An arginine on a helix, flanked by a proline, a glutamine, a leucine and a lysine, is the landmark of this site on a type II toxin-antitoxin HicA family toxin from Methylobacterium. The binder is an antibody Fv with a heavy chain (HC) and a light chain (LC).

Target sequence: MAAVTPAAAIDRARALLVAEGFVEVGQGTRGESFYFSLPGAEGQLRVANHPRTPRQRLKHPEVVASLVVAEPLSEAALRGRLSATLRDFRARRGQPTMAIKPPRQL

Starting antibody: VH: QVQLKQSGAELMKPGASVKISCKATGYTFTKSLTEWVKQRPGHGLEWIGEINPAYGLTNYNEKFKGKATLTADTSSNTAYMQLSSLTSEDSAVYYCARVELDDDDDDDDGGMDFWGQGTSVTVSS VL: DIQLTQSPASLSASVGETVTITCRASGNVGGLVAWYQQKQGKSPQLLVYNEDILADGVPSRFSGSGSGTQYSLKINSLQPEDFGNYYCQHSNLLPHTFGGGTKLELK

This is the structural model for those sequences.
């Protein structure tokens, strides 16, 4: 029930994604963002402690879903957010890789 | 050597449209963003928008939506900006510029590290 | 829109002096601030990006700093070629707003 740091929550999400059959295919140079693909599906899923900038979203339209953990989270909150992110990924895979402007209310 | 070469100066009538070109050499055009900037005397610099040439995807300053249209031709490594329905407010120097982002580094945003020479657009009254 | 307020709007300084130009954002820009120099009749040139990373070929007498809403460009040991206009820009949100500029004149 206790909240864990964003870094610990992200490490947990990475393990859960591997358990779901995702493969980690990249990460940022500061070790704060991680990219996953699902074999047989188009698009990537991102896990990070910060949202992407407009330039980064424009540069990398292949990222179709993103889990951002910018504050400490409990296990239950993390699993809920990851479940929502997985639903977004499944709904969007196979779509044209185009920039999608996410809500700015983080 | 990275270079962006812009088309020449334009003298235009009100209500017309103009298309400014920006030819990239010395770098992989499709791996960089191309930015557009307006400069009027006494008004400093204004960011217009940007394009990812690989996909034709754009971000616009809302102020310039409907005024500016950004496109790119990857076969000629050339970015374009069309300005429509010209008024005297559109008289300015317009710059294109490159932003290079590393494929694996979304923690940094980069900057406009190379600029075109500018294209002067003058709209007669 | 995030607005960037540069100060001073203009300043005069002598060769060898140290000057600081500030850029205040109306909201947090997360260190995604760049600085540009524009000399009379020329295109802008990148000096600093991501708050404090010096662009290639820029003399080390230039430095950037700041966080949150407050950012600065410092020029140590001013040289004759440093006068001109200076602009900050953020890229944290759309639009990528420029500051109003600072004119640096050689005394």

Numbering runs sequentially along each chain, and residues without an HC or LC label are the target's. All structures and binding outcomes here are computed, and none has been measured.

At the start, that arginine, Arg55, forms salt bridges with HC Glu35, HC Glu50 and HC Asp109. CDR-H2 lies against Leu58 and Pro61, while the aspartate-rich CDR-H3 reaches Ser33, Tyr35 and Arg46 on the strands. Each candidate is built on, and compared with, the best design so far, called the baseline.

What happens with HC p.Tyr55Ser in CDR-H2? Predicted binding is about the same, so the baseline stays. The tyrosine rests against Pro61, whereas the small serine finds no lasting contact and the pose shifts. That ring contact appears dispensable in this design.

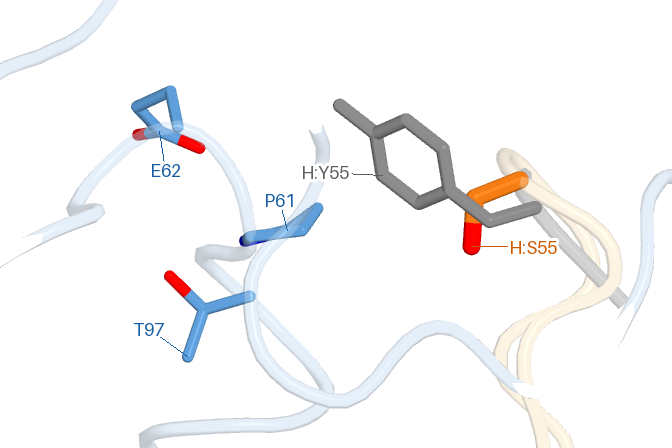
HC p.Tyr55Ser beside Pro61, Glu62 and Thr97, with the old side chain gray, the new one orange and target residues blue. These views use one predicted model apiece and draw its polar contacts as dashes; the discussion ignores those that don't recur across predictions.

How does HC p.Tyr55Ala fare together with LC p.Ser91Arg? It ranks far worse and is dropped. HC Ala55 still touches Pro61, but in CDR-L3 a serine that only grazes the target becomes a positive charge near Arg55. The pose moves, and HC Leu33 and HC Val99 lose their contact with Arg55. Repulsion is a plausible cause, though neither swap is tested alone.

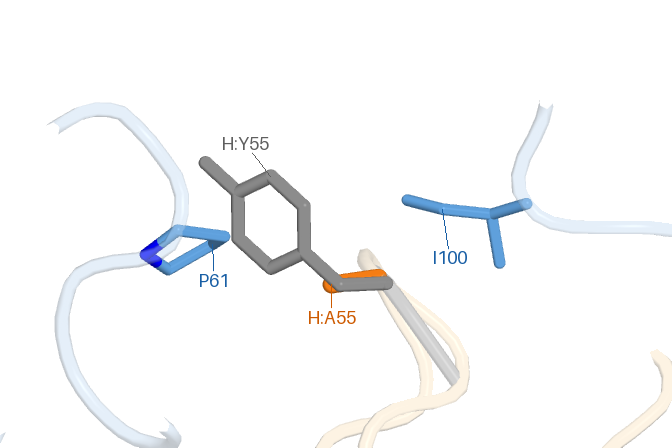
HC p.Tyr55Ala near Pro61 and Ile100, with the old binder laid onto the new pose.

What does LC p.His96Tyr do in CDR-L3? The modelled interaction gets stronger, and this becomes the baseline. The histidine lies against Pro54, while the tyrosine lies along Arg55 and hydrogen bonds to its backbone. A longer aromatic side chain probably suits this spot because it can cover the arginine without bringing a positive charge.

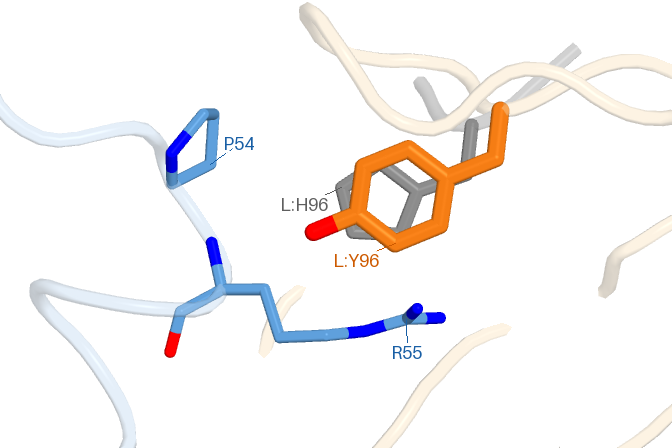
LC p.His96Tyr with Pro54 and Arg55.

And if HC p.Lys31Val is combined with LC p.Tyr96Phe? The ranking is essentially unchanged, and neither swap is kept. In CDR-H1, lysine and valine alike only brush Lys59. LC Phe96 gives up the hydrogen bond but contacts both Pro54 and Arg55, which suggests that the ring may matter more than the hydroxyl.

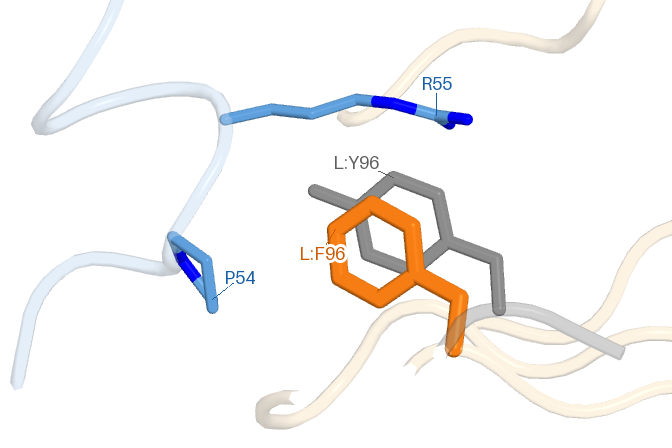
LC p.Tyr96Phe with Pro54 and Arg55.

What comes of HC p.Ile51Met with HC p.Leu101Asp? Predicted binding holds level, leaving the baseline in place. HC position 51 in CDR-H2 hardly reaches Leu58 with either side chain. In CDR-H3, the leucine touches Arg55 and Lys59, and the aspartate keeps only Lys59, without a salt bridge. Simply placing an acid near a lysine does not guarantee an ion pair.

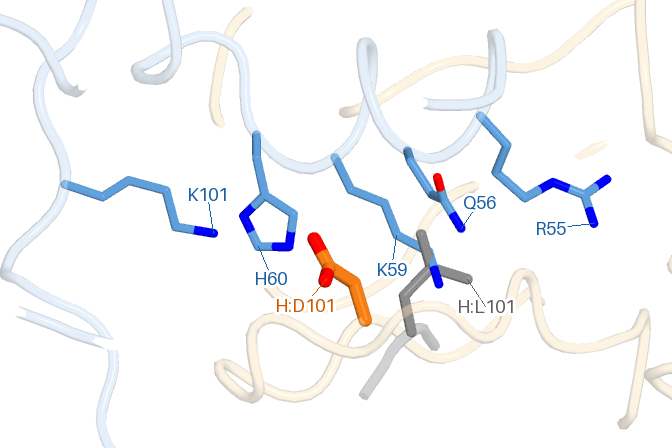
HC p.Leu101Asp among Arg55, Gln56, Lys59 and His60.

How do HC p.Leu57Ile and HC p.Asp106Pro work out? The pair is predicted to improve binding, and both swaps are carried forward. HC Ile57 in CDR-H2 adds Leu58 to the leucine's contact with Pro61. In CDR-H3, HC Pro106 sits against Gln27 and Tyr35, replacing an aspartate that bonds to Ser33, Tyr35, Arg46 and Gln56. The pose shifts, and neighboring HC Asp107 takes over those polar bonds. The gain may come from added nonpolar contact or a stiffer loop, but the two swaps cannot be separated.

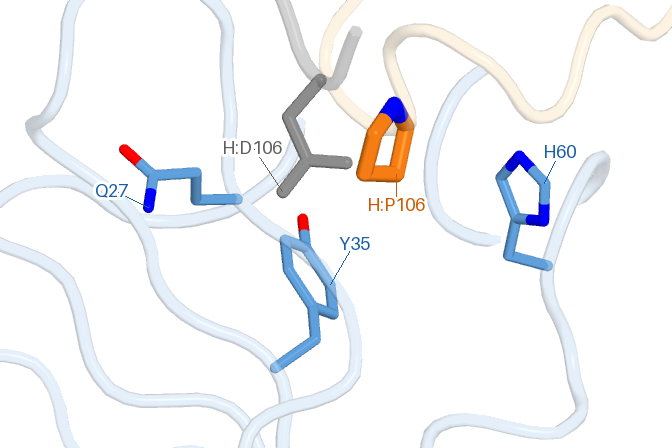
HC p.Asp106Pro near Gln27, Tyr35 and His60, with the old binder laid onto the new pose.

What is the effect of LC p.Asn92Tyr in CDR-L3? The candidate ranks about level with the baseline and is not adopted. Like the asparagine, the tyrosine only skims Thr53 and Pro54, so its extra bulk seems to find little to engage.

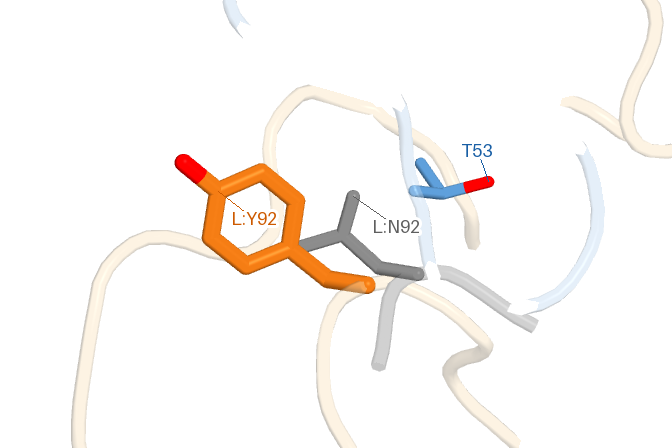
LC p.Asn92Tyr near Thr53.

Where does HC p.Asn52Val with HC p.Asp109Gly lead? Predicted binding is much weaker, and the baseline stands. In CDR-H2, the asparagine hydrogen bonds to the backbone of Leu58, while valine can only lean against that residue. In CDR-H3, the aspartate bonds to Thr53 and Gln56 and lies against Thr53 and Arg55; glycine offers just a backbone hydrogen bond to Arg55. Either loss could be responsible.

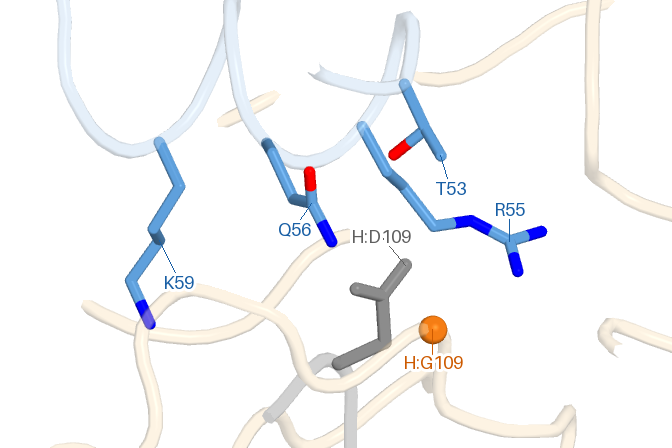
HC p.Asp109Gly with Thr53, Arg55, Gln56 and Lys59.

What about HC p.Ile57His alongside HC p.Asp108Tyr? By the model, this candidate is less likely to bind, so it is set aside. The isoleucine fits against Leu58 and Pro61, which the more polar histidine scarcely reaches. HC position 108 in CDR-H3 keeps its backbone hydrogen bond to Lys59. Looser nonpolar contact may explain the decline, although the simultaneous loss of an acid near Lys59 could contribute.

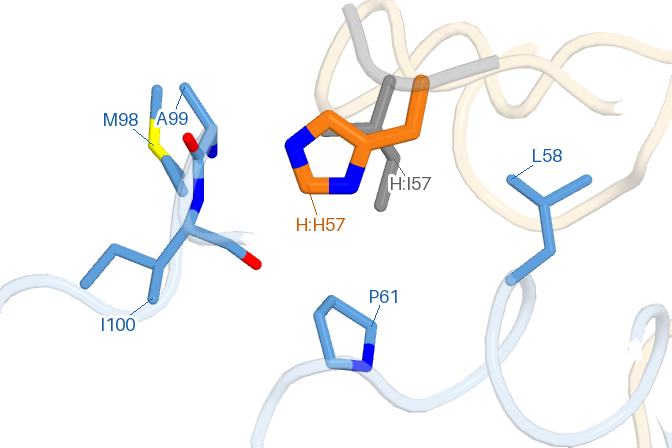
HC p.Ile57His with Leu58, Pro61 and Ile100.

How does LC p.Leu32Phe in CDR-L1 compare? The modelled interaction is about as strong as before, and the leucine stays. The larger phenylalanine turns a glancing touch on Thr53 into a steady contact, but this small addition apparently counts for little.

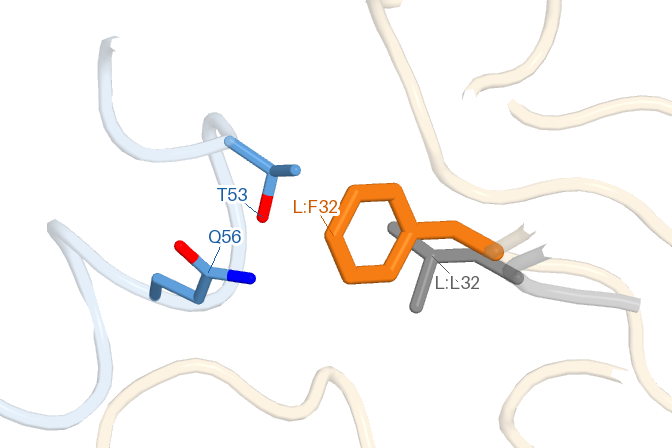
LC p.Leu32Phe near Thr53 and Gln56.

What if HC p.Pro106Asp and LC p.Tyr96His restore two starting residues? The candidate ranks worse, so the proline and tyrosine remain. HC Asp106 trades the proline's contact with Gln27 and Tyr35 for bonds to Ser33, Tyr35, Arg46, His50 and Gln56. LC His96 leaves Arg55 for Pro54. The result agrees with the earlier advantage of LC Tyr96, but does not reveal what the proline contributes by itself.

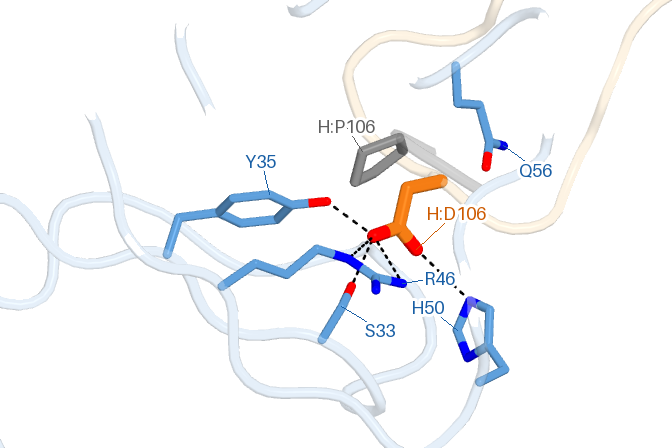
HC p.Pro106Asp with Ser33, Tyr35, Arg46, His50 and Gln56, the old binder laid onto the new pose.

What follows from HC p.Asp107Tyr in CDR-H3? The swap is predicted to impair binding and is discarded. The aspartate forms a salt bridge with Arg46 and hydrogen bonds with Ser33 and Tyr35. Tyrosine retains only the backbone bond to Gln56, and the pose shifts. A bulky neutral ring seems a poor substitute for a compact carboxylate among these partners.

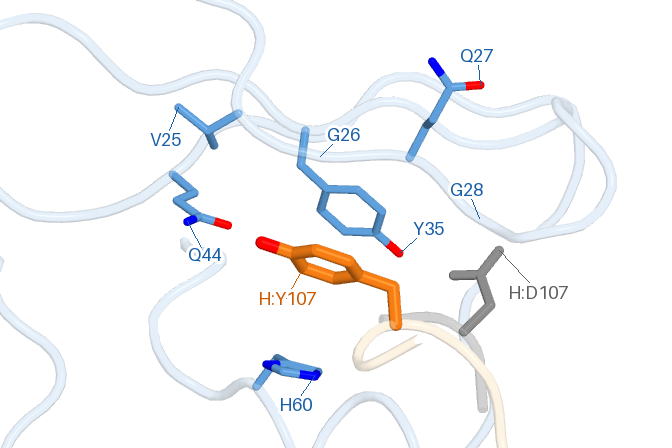
HC p.Asp107Tyr near Gly26, Gln27, Gly28, Tyr35 and Gln44.

How does the model treat HC p.Asp109Ser with LC p.Tyr96Arg? Predicted binding falls sharply, and both swaps are dropped. HC Ser109 loses the aspartate's hold on Thr53 and Gln56, making only a backbone bond to Arg55. LC Arg96 still touches Arg55, but loses the tyrosine's hydrogen bond and brings like charges together. Repulsion and the shorter HC side chain may both play a part.

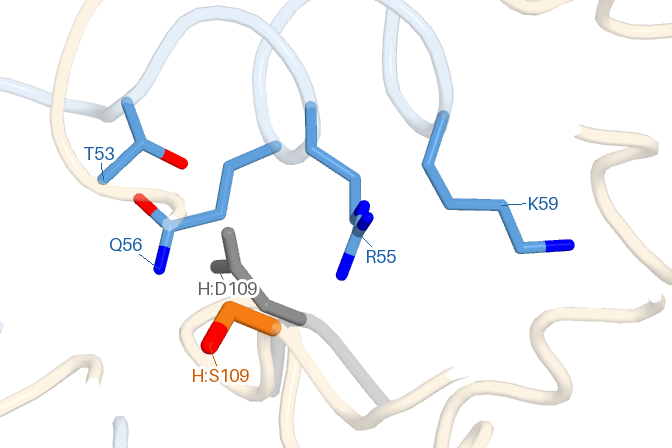
HC p.Asp109Ser with Thr53, Arg55, Gln56 and Lys59.

What does HC p.Asp107Gln bring? The modelled interaction gets weaker, so the aspartate is retained. Glutamine can form hydrogen bonds, yet here it keeps none of the links to Ser33, Tyr35, Arg46 or Gln56, and the pose changes. Polarity alone appears insufficient; the negative charge and short reach probably matter.

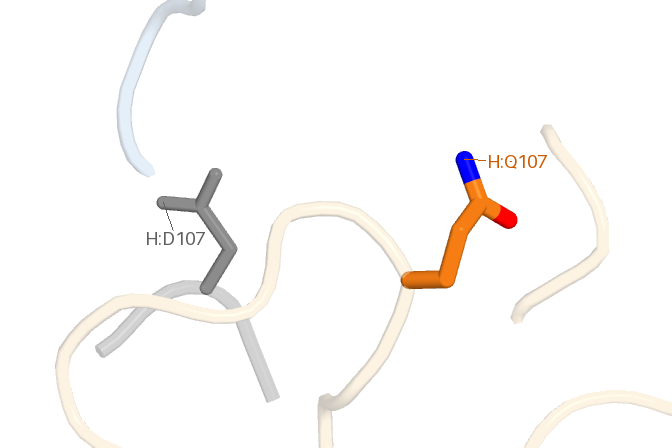
HC p.Asp107Gln, with the old binder laid onto the new pose and no target residue close enough to be drawn.

And HC p.Asp107Ile paired with LC p.Leu94Glu? This ranks worse, and the baseline is unchanged. In a shifted pose, the isoleucine abandons the aspartate's polar bonds and merely grazes His50, Thr53 and Gln56. LC position 94 in CDR-L3 contacts Pro54 either way. The decline fits the other replacements of HC Asp107, though the glutamate's share is unknown.

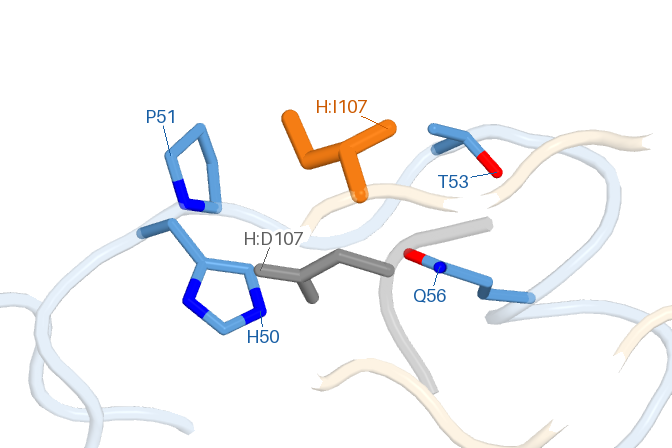
HC p.Asp107Ile near His50, Pro51, Thr53 and Gln56, with the old binder laid onto the new pose.

What happens with HC p.Asn52Thr by itself? It is far less likely to bind, by the model, and is not kept. The asparagine's hydrogen bond to the Leu58 backbone disappears, and threonine makes only faint contact there. Valine also lacks this bond, so the reach of the amide looks important. This swap also shows that changing HC Asn52 can be costly without any change at HC position 109.

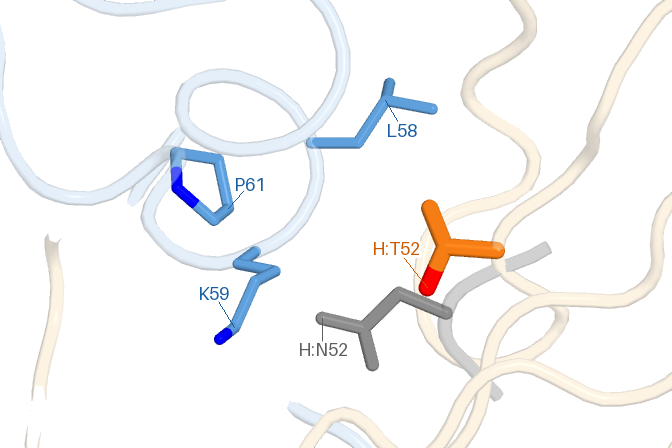
HC p.Asn52Thr with Leu58, Lys59 and Pro61.

How do HC p.Leu101Ile and HC p.Asp109Ile fare together? Predicted binding is stronger, and the candidate becomes the baseline. HC Ile101 touches Lys59 as the leucine does. HC Ile109 exchanges the aspartate's hydrogen bonds with Thr53 and Gln56 for close contact with both, and its backbone bonds to Lys59. HC Asp108 also gains a salt bridge to Lys59. Isoleucine may fill space that glycine and serine leave open, but neither swap can be credited alone.

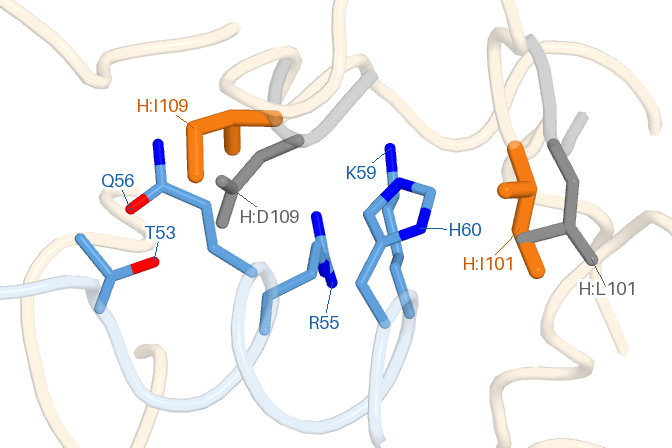
HC p.Asp109Ile and HC p.Leu101Ile with Thr53, Arg55, Gln56, Lys59 and His60.

That candidate is the best overall, ranking far better than the start, with a confidently predicted interface. It carries HC p.Leu57Ile, HC p.Leu101Ile, HC p.Asp106Pro, HC p.Asp109Ile and LC p.His96Tyr.

Final antibody: VH: QVQLKQSGAELMKPGASVKISCKATGYTFTKSLTEWVKQRPGHGLEWIGEINPAYGITNYNEKFKGKATLTADTSSNTAYMQLSSLTSEDSAVYYCARVEIDDDDPDDIGGMDFWGQGTSVTVSS VL: DIQLTQSPASLSASVGETVTITCRASGNVGGLVAWYQQKQGKSPQLLVYNEDILADGVPSRFSGSGSGTQYSLKINSLQPEDFGNYYCQHSNLLPYTFGGGTKLELK

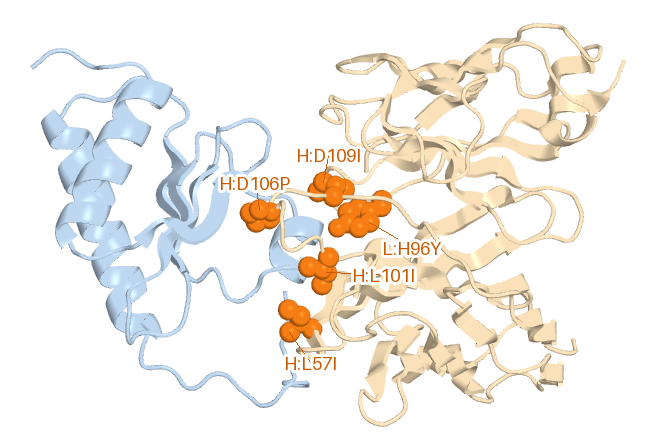
The whole final complex, with the target pale blue, the binder pale orange and side chains that differ from the start as orange spheres.

So what does this target want from a binder? The predictions favor surrounding Arg55 with acids, HC Glu35 and HC Glu50, and an uncharged aromatic ring at LC position 96, where tyrosine is the best supported choice. They favor asparagine at HC position 52 to bond with the Leu58 backbone, and aspartate at HC position 107 to meet Ser33, Tyr35 and Arg46.

Around these anchors, the preferred design uses nonpolar side chains: HC Ile57 against Leu58 and Pro61, HC Pro106 against Gln27 and Tyr35, HC Ile101 against Lys59, and HC Ile109 against Thr53 and Gln56. These are supported only as paired swaps. Larger rings at LC positions 32 and 92 bring no predicted benefit.

The model argues against replacing HC Asn52 or HC Asp107. With less certainty, because the evidence comes from combined swaps, it also disfavors arginine near Arg55 at LC positions 91 and 96, histidine at HC position 57, and very small side chains at HC position 109.